# Reading a nanobody interface with plant LSm4

The target is the U6 snRNA-associated Sm-like protein LSm4 of flowering plants: MLPLSLLKTAQGHPMLVELKNGETYNGHLVNCDTWMNIHLREVICTSKDGDKFWRMPECYIRGNTIKYLRVPDEVIDKVQEETSKSRSGLS

The starting binder is a 126-residue nanobody: QVQLQESGGGLVAAGGSLRLSCAASGNISSFTSMGWYRQAPGKERELVASIYGNTYTDYADSVKGRFTISRDNAKNTVYLAMASLKPEDTAVYYCAALKVEVRRVPGFQIGISDYWGQGTQVTVSS

Numbering runs sequentially along each chain, without an antibody scheme. All structures and binding changes here come from computation, not measurement.

The site includes the target's Leu2, helical residues Pro3 to Leu7, a loop bearing Thr34 and Trp35, and a strand from Lys67 to Val71. The binder's CDR3 runs along that strand, while residues from all three CDRs and the framework gather around the loop. Each mutant is built from and compared with the best design so far, called the reference.

## A96M

Binder Ala96, in CDR3, packs against target Trp35. Which binds more tightly, the A96M mutant or the reference?

Prediction: The reference, by a wide margin. The mutant has no reliable pose. Methionine probably needs more room than the space beside the indole ring allows.

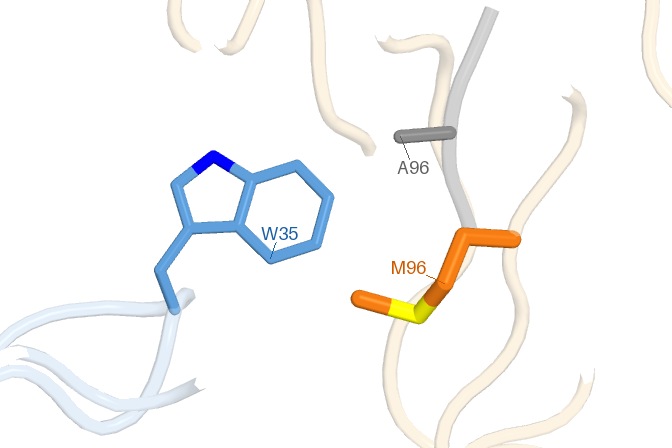
A96M beside target Trp35, with the old side chain gray, the new one orange and target residues blue. Only one of the repeated predictions is pictured each time, with dashes for its possible hydrogen bonds; the description keeps to bonds found in a majority of the models.

## I112E

Binder Ile112, in CDR3, rests on target Met36 and Ile66. Should I112E be considered a gain-of-binding mutant?

Prediction: No, it loses a great deal. No convincing pose emerges, plausibly because a carboxylate is costly to bury between nonpolar side chains.

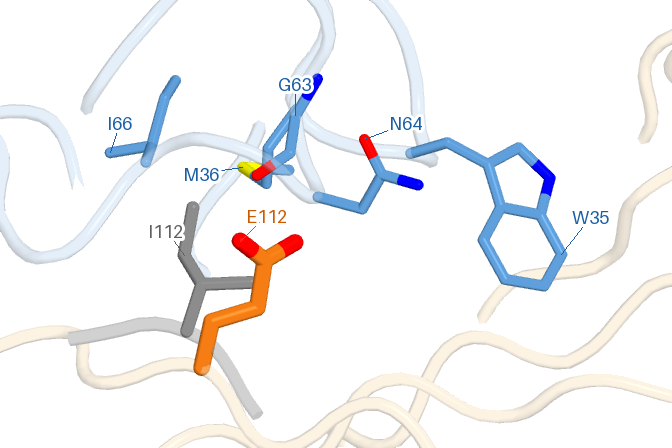
I112E laid onto the earlier design's pose, near target Met36 and Ile66.

## T32V/F108L

Binder Thr32, in CDR1, touches target Pro3. Binder Phe108, in CDR3, packs on target Leu6, Val71 and Ile76 and hydrogen-bonds backbone to backbone with Val71. Which direction does binding move with T32V/F108L?

Prediction: Upward, and this mutant becomes the reference. Both positions keep their contacts, and binder Ile112 gains target Leu69. Aliphatic side chains may fit these nonpolar surfaces better, but neither replacement can be credited alone.

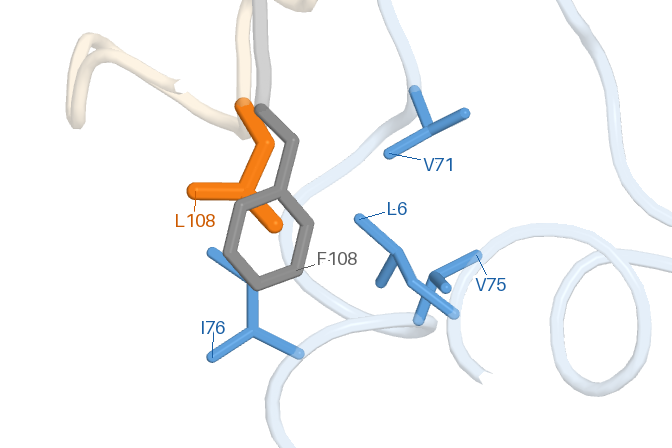
F108L among target Leu6, Val71, Val75 and Ile76.

## G35W

The binder's Gly35, in CDR1, only grazes the target's Trp35. Is G35W harmful or helpful?

Prediction: Very harmful, apparently. The complex cannot be modelled with confidence. Glycine likely leaves space for the target's ring, which a second tryptophan would fill.

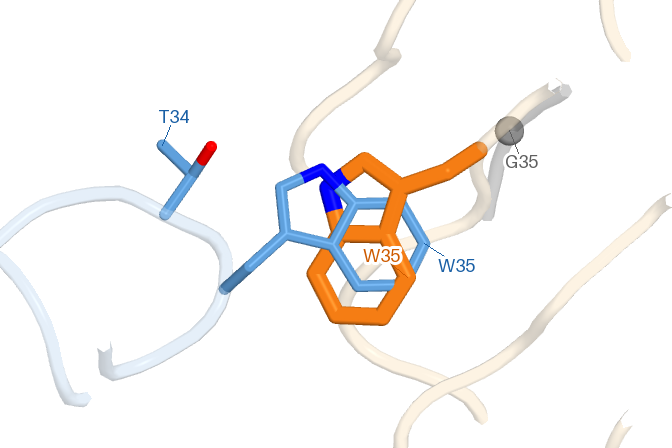
G35W laid onto the earlier design's pose, near target Thr34 and Trp35.

## L98P

Binder Leu98, in CDR3, contacts target Trp35 and Met36. Would L98P be expected to keep, gain or lose binding?

Prediction: Likely to lose it heavily. The pose becomes uncertain. Proline offers less nonpolar reach and no backbone NH, so it may spoil both the packing and the base of CDR3.

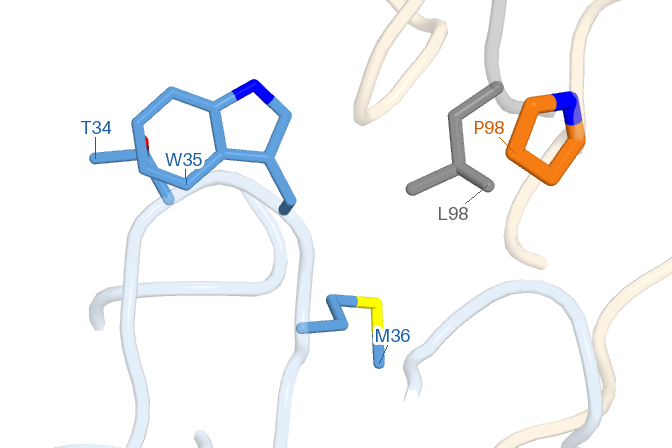
L98P near target Thr34, Trp35 and Met36.

## Y52S

Binder Tyr52, in CDR2, packs on target Leu2, Leu4 and Thr34 and hydrogen-bonds to the Leu4 backbone. Which binds more tightly, Y52S or the reference?

Prediction: The reference, by far. Only the Thr34 contact survives. Serine has a hydroxyl too, but seems too short to reach the target's N-terminal segment.

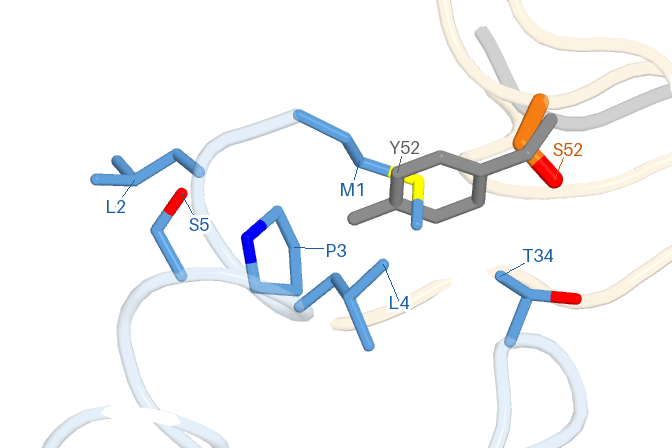
Y52S near target Leu2, Leu4 and Thr34.

## P106G

Binder Pro106, in CDR3, lightly brushes target Arg70 and Asp73. Does P106G count as a gain-of-binding mutant?

Prediction: No, it loses binding. Glycine brushes only Asp73. Binder Val105 gains a backbone hydrogen bond to target Arg70, while binder Gly107 loses its bond to Asp73. Proline may matter more for shaping the loop than for contact.

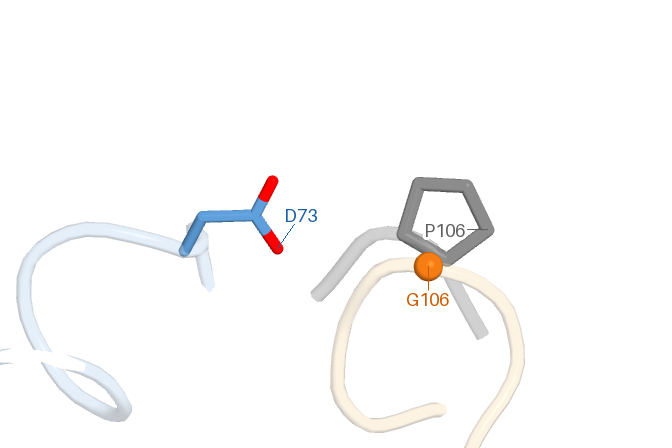
P106G near target Asp73.

## S50D

Binder Ser50, in CDR2, sits against target Trp35. Which way does S50D move binding?

Prediction: Sharply downward. Aspartate keeps the packing and adds hydrogen bonds to target Thr34 and Trp35, so the contacts do not explain the loss. Fitting a larger, charged group into this sheltered spot may cost more than those bonds repay.

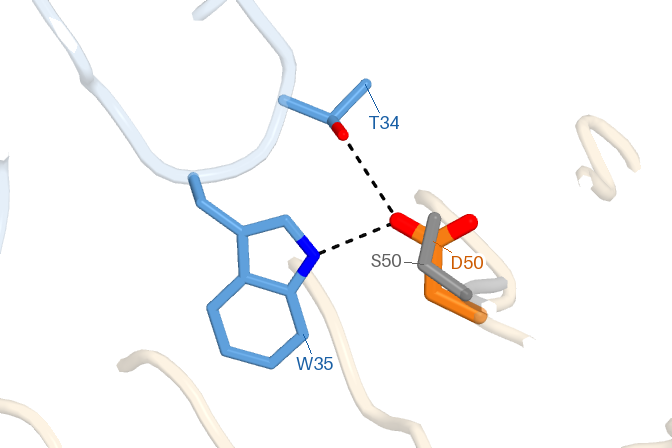
S50D beside target Thr34 and Trp35.

## L108H

Binder Leu108 lies against target Leu6, Val71 and Ile76, its backbone paired with Val71. Is L108H harmful or helpful?

Prediction: Severely harmful, apparently. No dependable pose is found. Since phenylalanine fits here, imidazole's polarity is a likelier cause than its size.

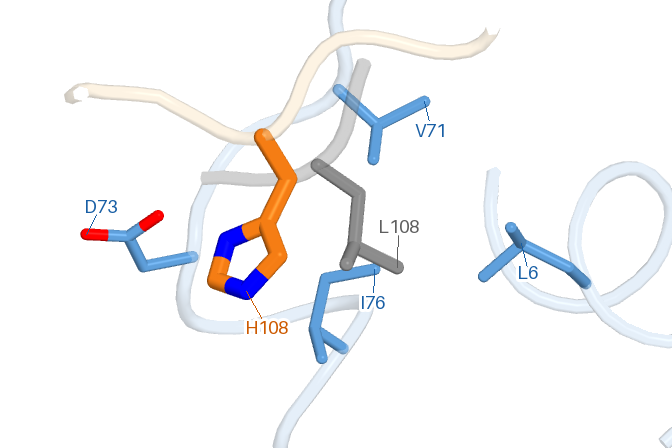
L108H near target Leu6, Val71, Asp73 and Ile76.

## S33T

Binder Ser33, in CDR1, hydrogen-bonds to the backbone of target Thr34 and touches Trp35. Should S33T keep, gain or lose binding?

Prediction: Likely to gain, making it the new reference. Threonine retains both interactions and also packs on Thr34. Its extra methyl appears to fill space without sacrificing the hydroxyl.

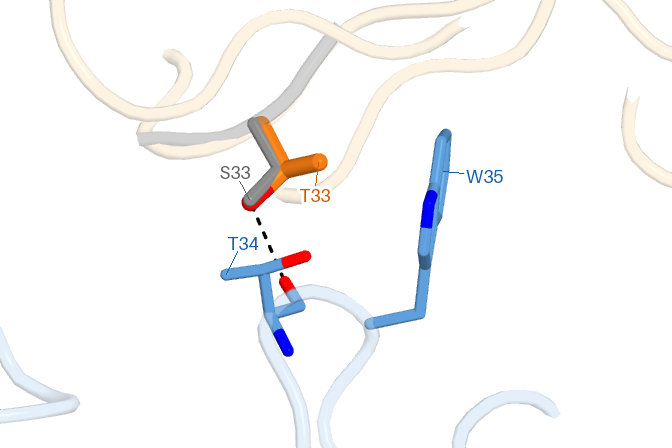
S33T beside target Thr34 and Trp35.

## Y52P

Binder Tyr52 spans target Leu2, Leu4 and Thr34, with a hydrogen bond to the Leu4 backbone. Which is the tighter binder, Y52P or the reference?

Prediction: The reference, by a long way. Like serine, proline reaches only Thr34, again suggesting that tyrosine's reach matters. Binder Thr33 also loses its hydrogen bond, although binder Ser50 gains one to target Trp35.

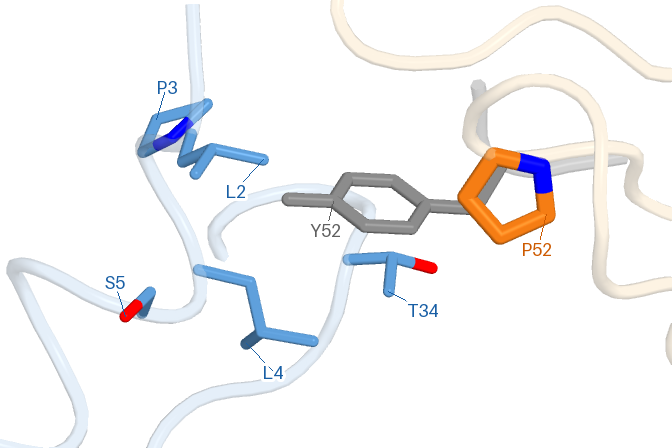
Y52P near target Leu2, Leu4 and Thr34.

## D114Y

Binder Asp114, in CDR3, forms a salt bridge with target Lys20 and touches Asn64. Should D114Y be considered a gain-of-binding mutant?

Prediction: Yes, it gains binding and takes over as the reference. Tyrosine packs on target Trp35, Gly63 and Asn64 and hydrogen-bonds to the Trp35 backbone. This broader contact seems to outweigh the lost salt bridge, which water may have weakened anyway.

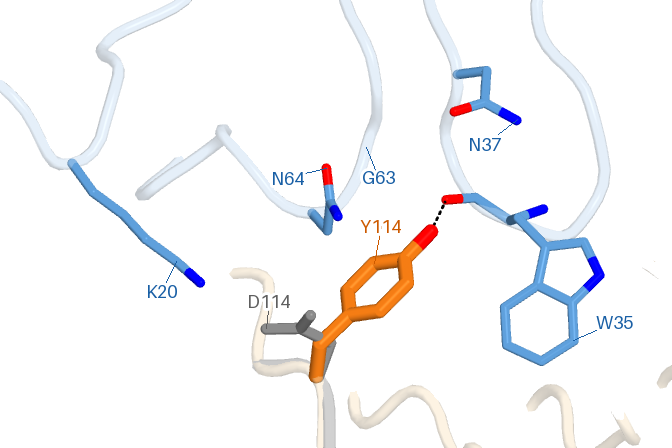
D114Y among target Lys20, Trp35, Gly63 and Asn64.

## T33L/P106R

Binder Thr33 packs on target Thr34 and Trp35 and bonds to the Thr34 backbone. Binder Pro106 skims target Arg70, Val71 and Asp73. Which direction does binding move with T33L/P106R?

Prediction: Steeply downward. Leucine keeps the packing but loses the hydrogen bond, and arginine skims the same residues as proline. The missing hydroxyl, a looser loop or both could be responsible.

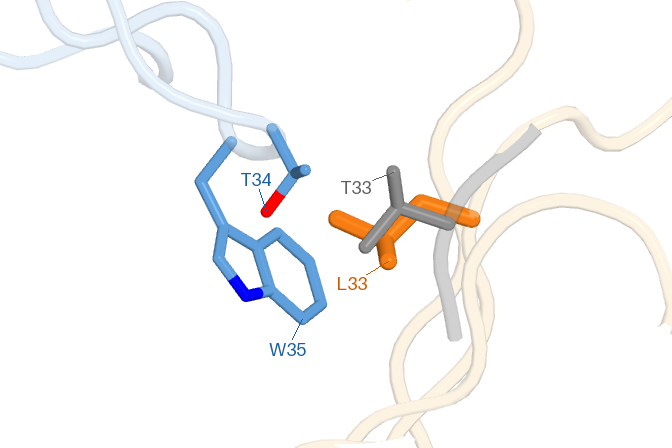
T33L beside target Thr34 and Trp35.

## R104G

Binder Arg104, in CDR3, leans on target Ile76. Does R104G harm or help?

Prediction: It apparently harms. Glycine makes no lasting target contact. Arginine's long hydrocarbon stem probably supplies useful packing, and glycine may also make the loop more flexible.

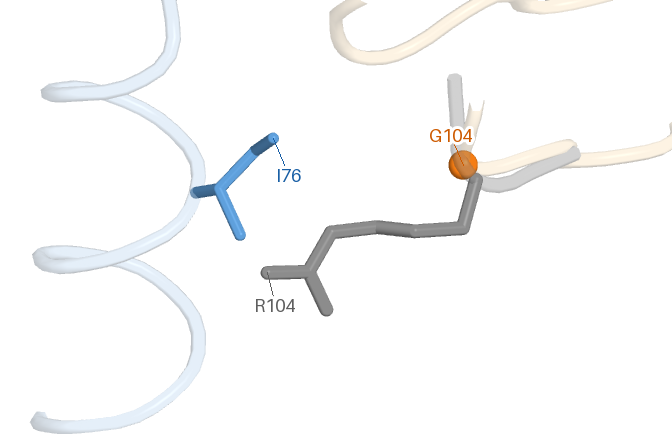
R104G near target Ile76.

## I112L

Binder Ile112 packs on target Met36, Ile66 and Leu69 and pairs its backbone with Lys67. Is I112L expected to keep, gain or lose binding?

Prediction: Likely to keep it, and the reference stands. Leucine loses only the Leu69 contact, while binder Tyr114 gains a hydrogen bond to the backbone of target Gly63. Nonpolar character seems to matter more here than branching.

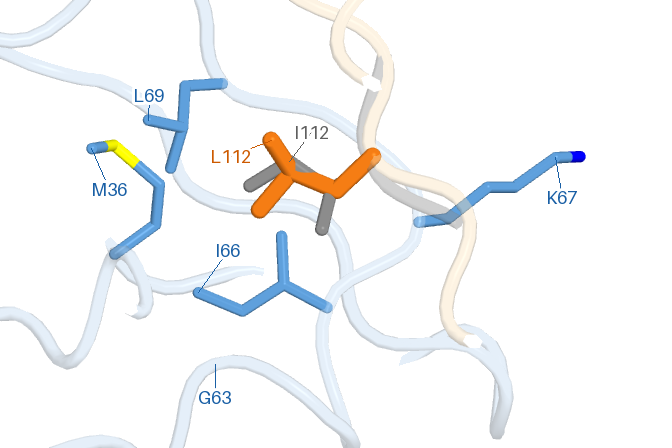
I112L among target Met36, Ile66, Lys67 and Leu69.

## G111K

Binder Gly111, in CDR3, makes slight contact with target Lys67 and Tyr68. Which binds more tightly, G111K or the reference?

Prediction: Neither; they look equivalent, so the reference stays. Lysine packs on Tyr68 without evident benefit. The position may be open enough to leave its charge in water.

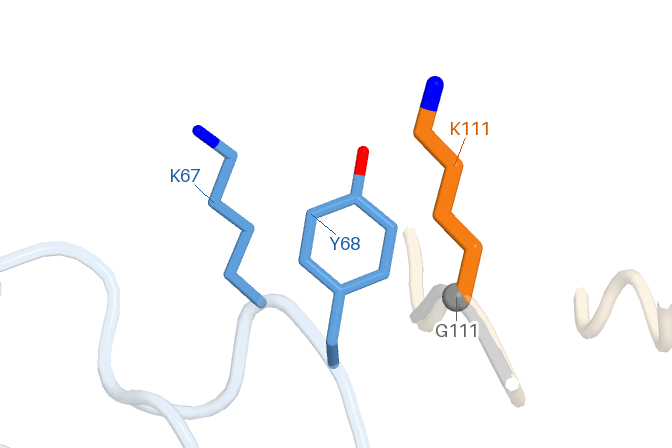
G111K beside target Lys67 and Tyr68.

## V100L/Y114D

Binder Val100, in CDR3, touches target Pro3. Binder Tyr114 packs on target Trp35, Gly63 and Asn64 and bonds to the Trp35 backbone. Is V100L/Y114D a gain-of-binding mutant?

Prediction: No, it loses binding. Leucine adds a contact with target Met36. Aspartate restores the salt bridge to target Lys20 but gives up Trp35 and Gly63. Reversing D114Y plausibly explains the decline, though the effect of V100L alone is unknown.

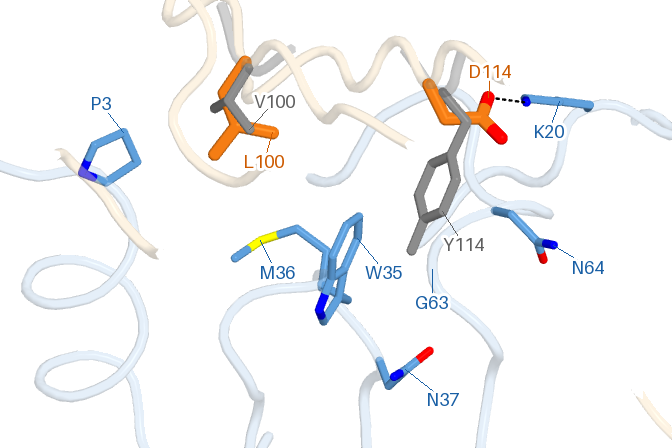
V100L/Y114D near target Pro3, Lys20, Trp35, Met36 and Asn64.

## L108V

Binder Leu108 contacts target Leu6, Val71 and Ile76, with a backbone bond to Val71. Where does binding go with L108V?

Prediction: Nowhere; it stays about flat, and the reference is retained. Valine no longer reaches Leu6 but keeps the rest. The patch appears to accept nonpolar side chains of several sizes.

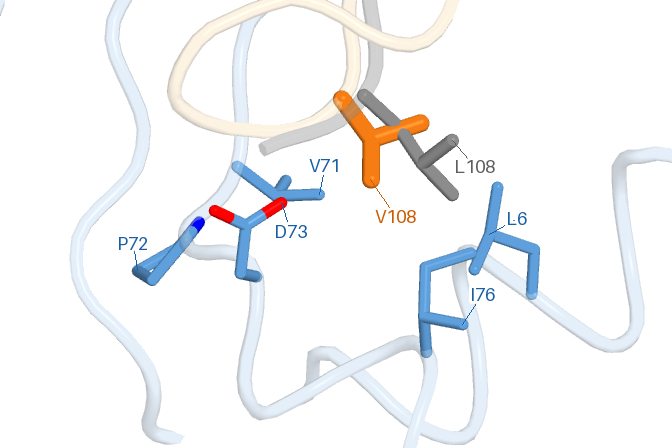
L108V near target Leu6, Val71 and Ile76.

## S50F

Binder Ser50 packs against target Trp35. Is S50F harmful or helpful?

Prediction: Harmful, apparently. Phenylalanine touches target Thr34 as well as Trp35, yet the added contact does not pay. Together with S50D, this suggests that the position favors a small, uncharged residue.

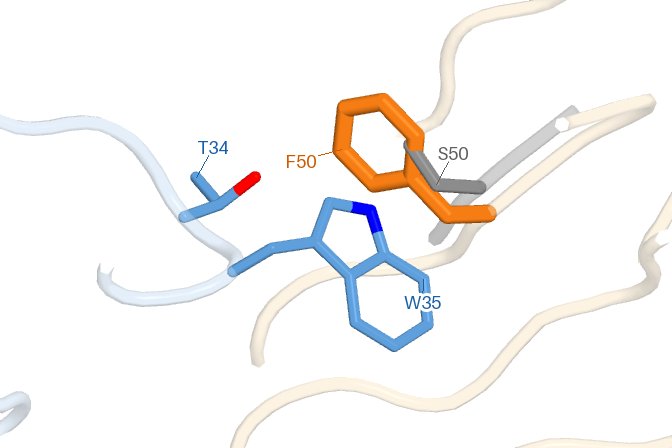
S50F beside target Thr34 and Trp35.

## What the target favors

The best design carries T32V/S33T/F108L/D114Y: QVQLQESGGGLVAAGGSLRLSCAASGNISSFVTMGWYRQAPGKERELVASIYGNTYTDYADSVKGRFTISRDNAKNTVYLAMASLKPEDTAVYYCAALKVEVRRVPGLQIGISYYWGQGTQVTVSS

Its interface is modelled with confidence, and it is predicted to bind far better than the starting nanobody.

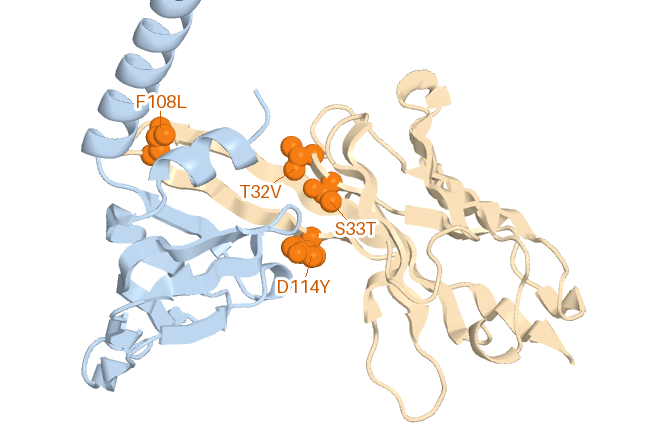
The final complex, with the target pale blue, the binder pale orange and side chains that differ from the start as orange spheres.

The predictions favor a close-fitting pocket for target Trp35. On the binder, that means small residues at 35, 50 and 96, with Tyr37, Leu47 and Leu98 supplying nonpolar walls. They also favor side chains that both pack and hydrogen-bond to the target's backbone: Thr33 to target Thr34, Tyr52 to target Leu4, and Tyr114 to target Trp35.

Along the target's strand, the favored CDR3 pairs its backbone with Lys67, Leu69 and Val71 and presents nonpolar side chains at binder positions 108, 110 and 112. Leucine or valine serves at 108, and isoleucine or leucine at 112. Binder Arg104 and Pro106 are worth keeping, Val32 and Val100 cover target Pro3, and position 111 tolerates lysine.

The predictions disfavor bulk or buried charge in the tryptophan pocket, polar side chains at binder positions 108 and 112, short residues at 52, proline at 98, and glycine at 104 or 106.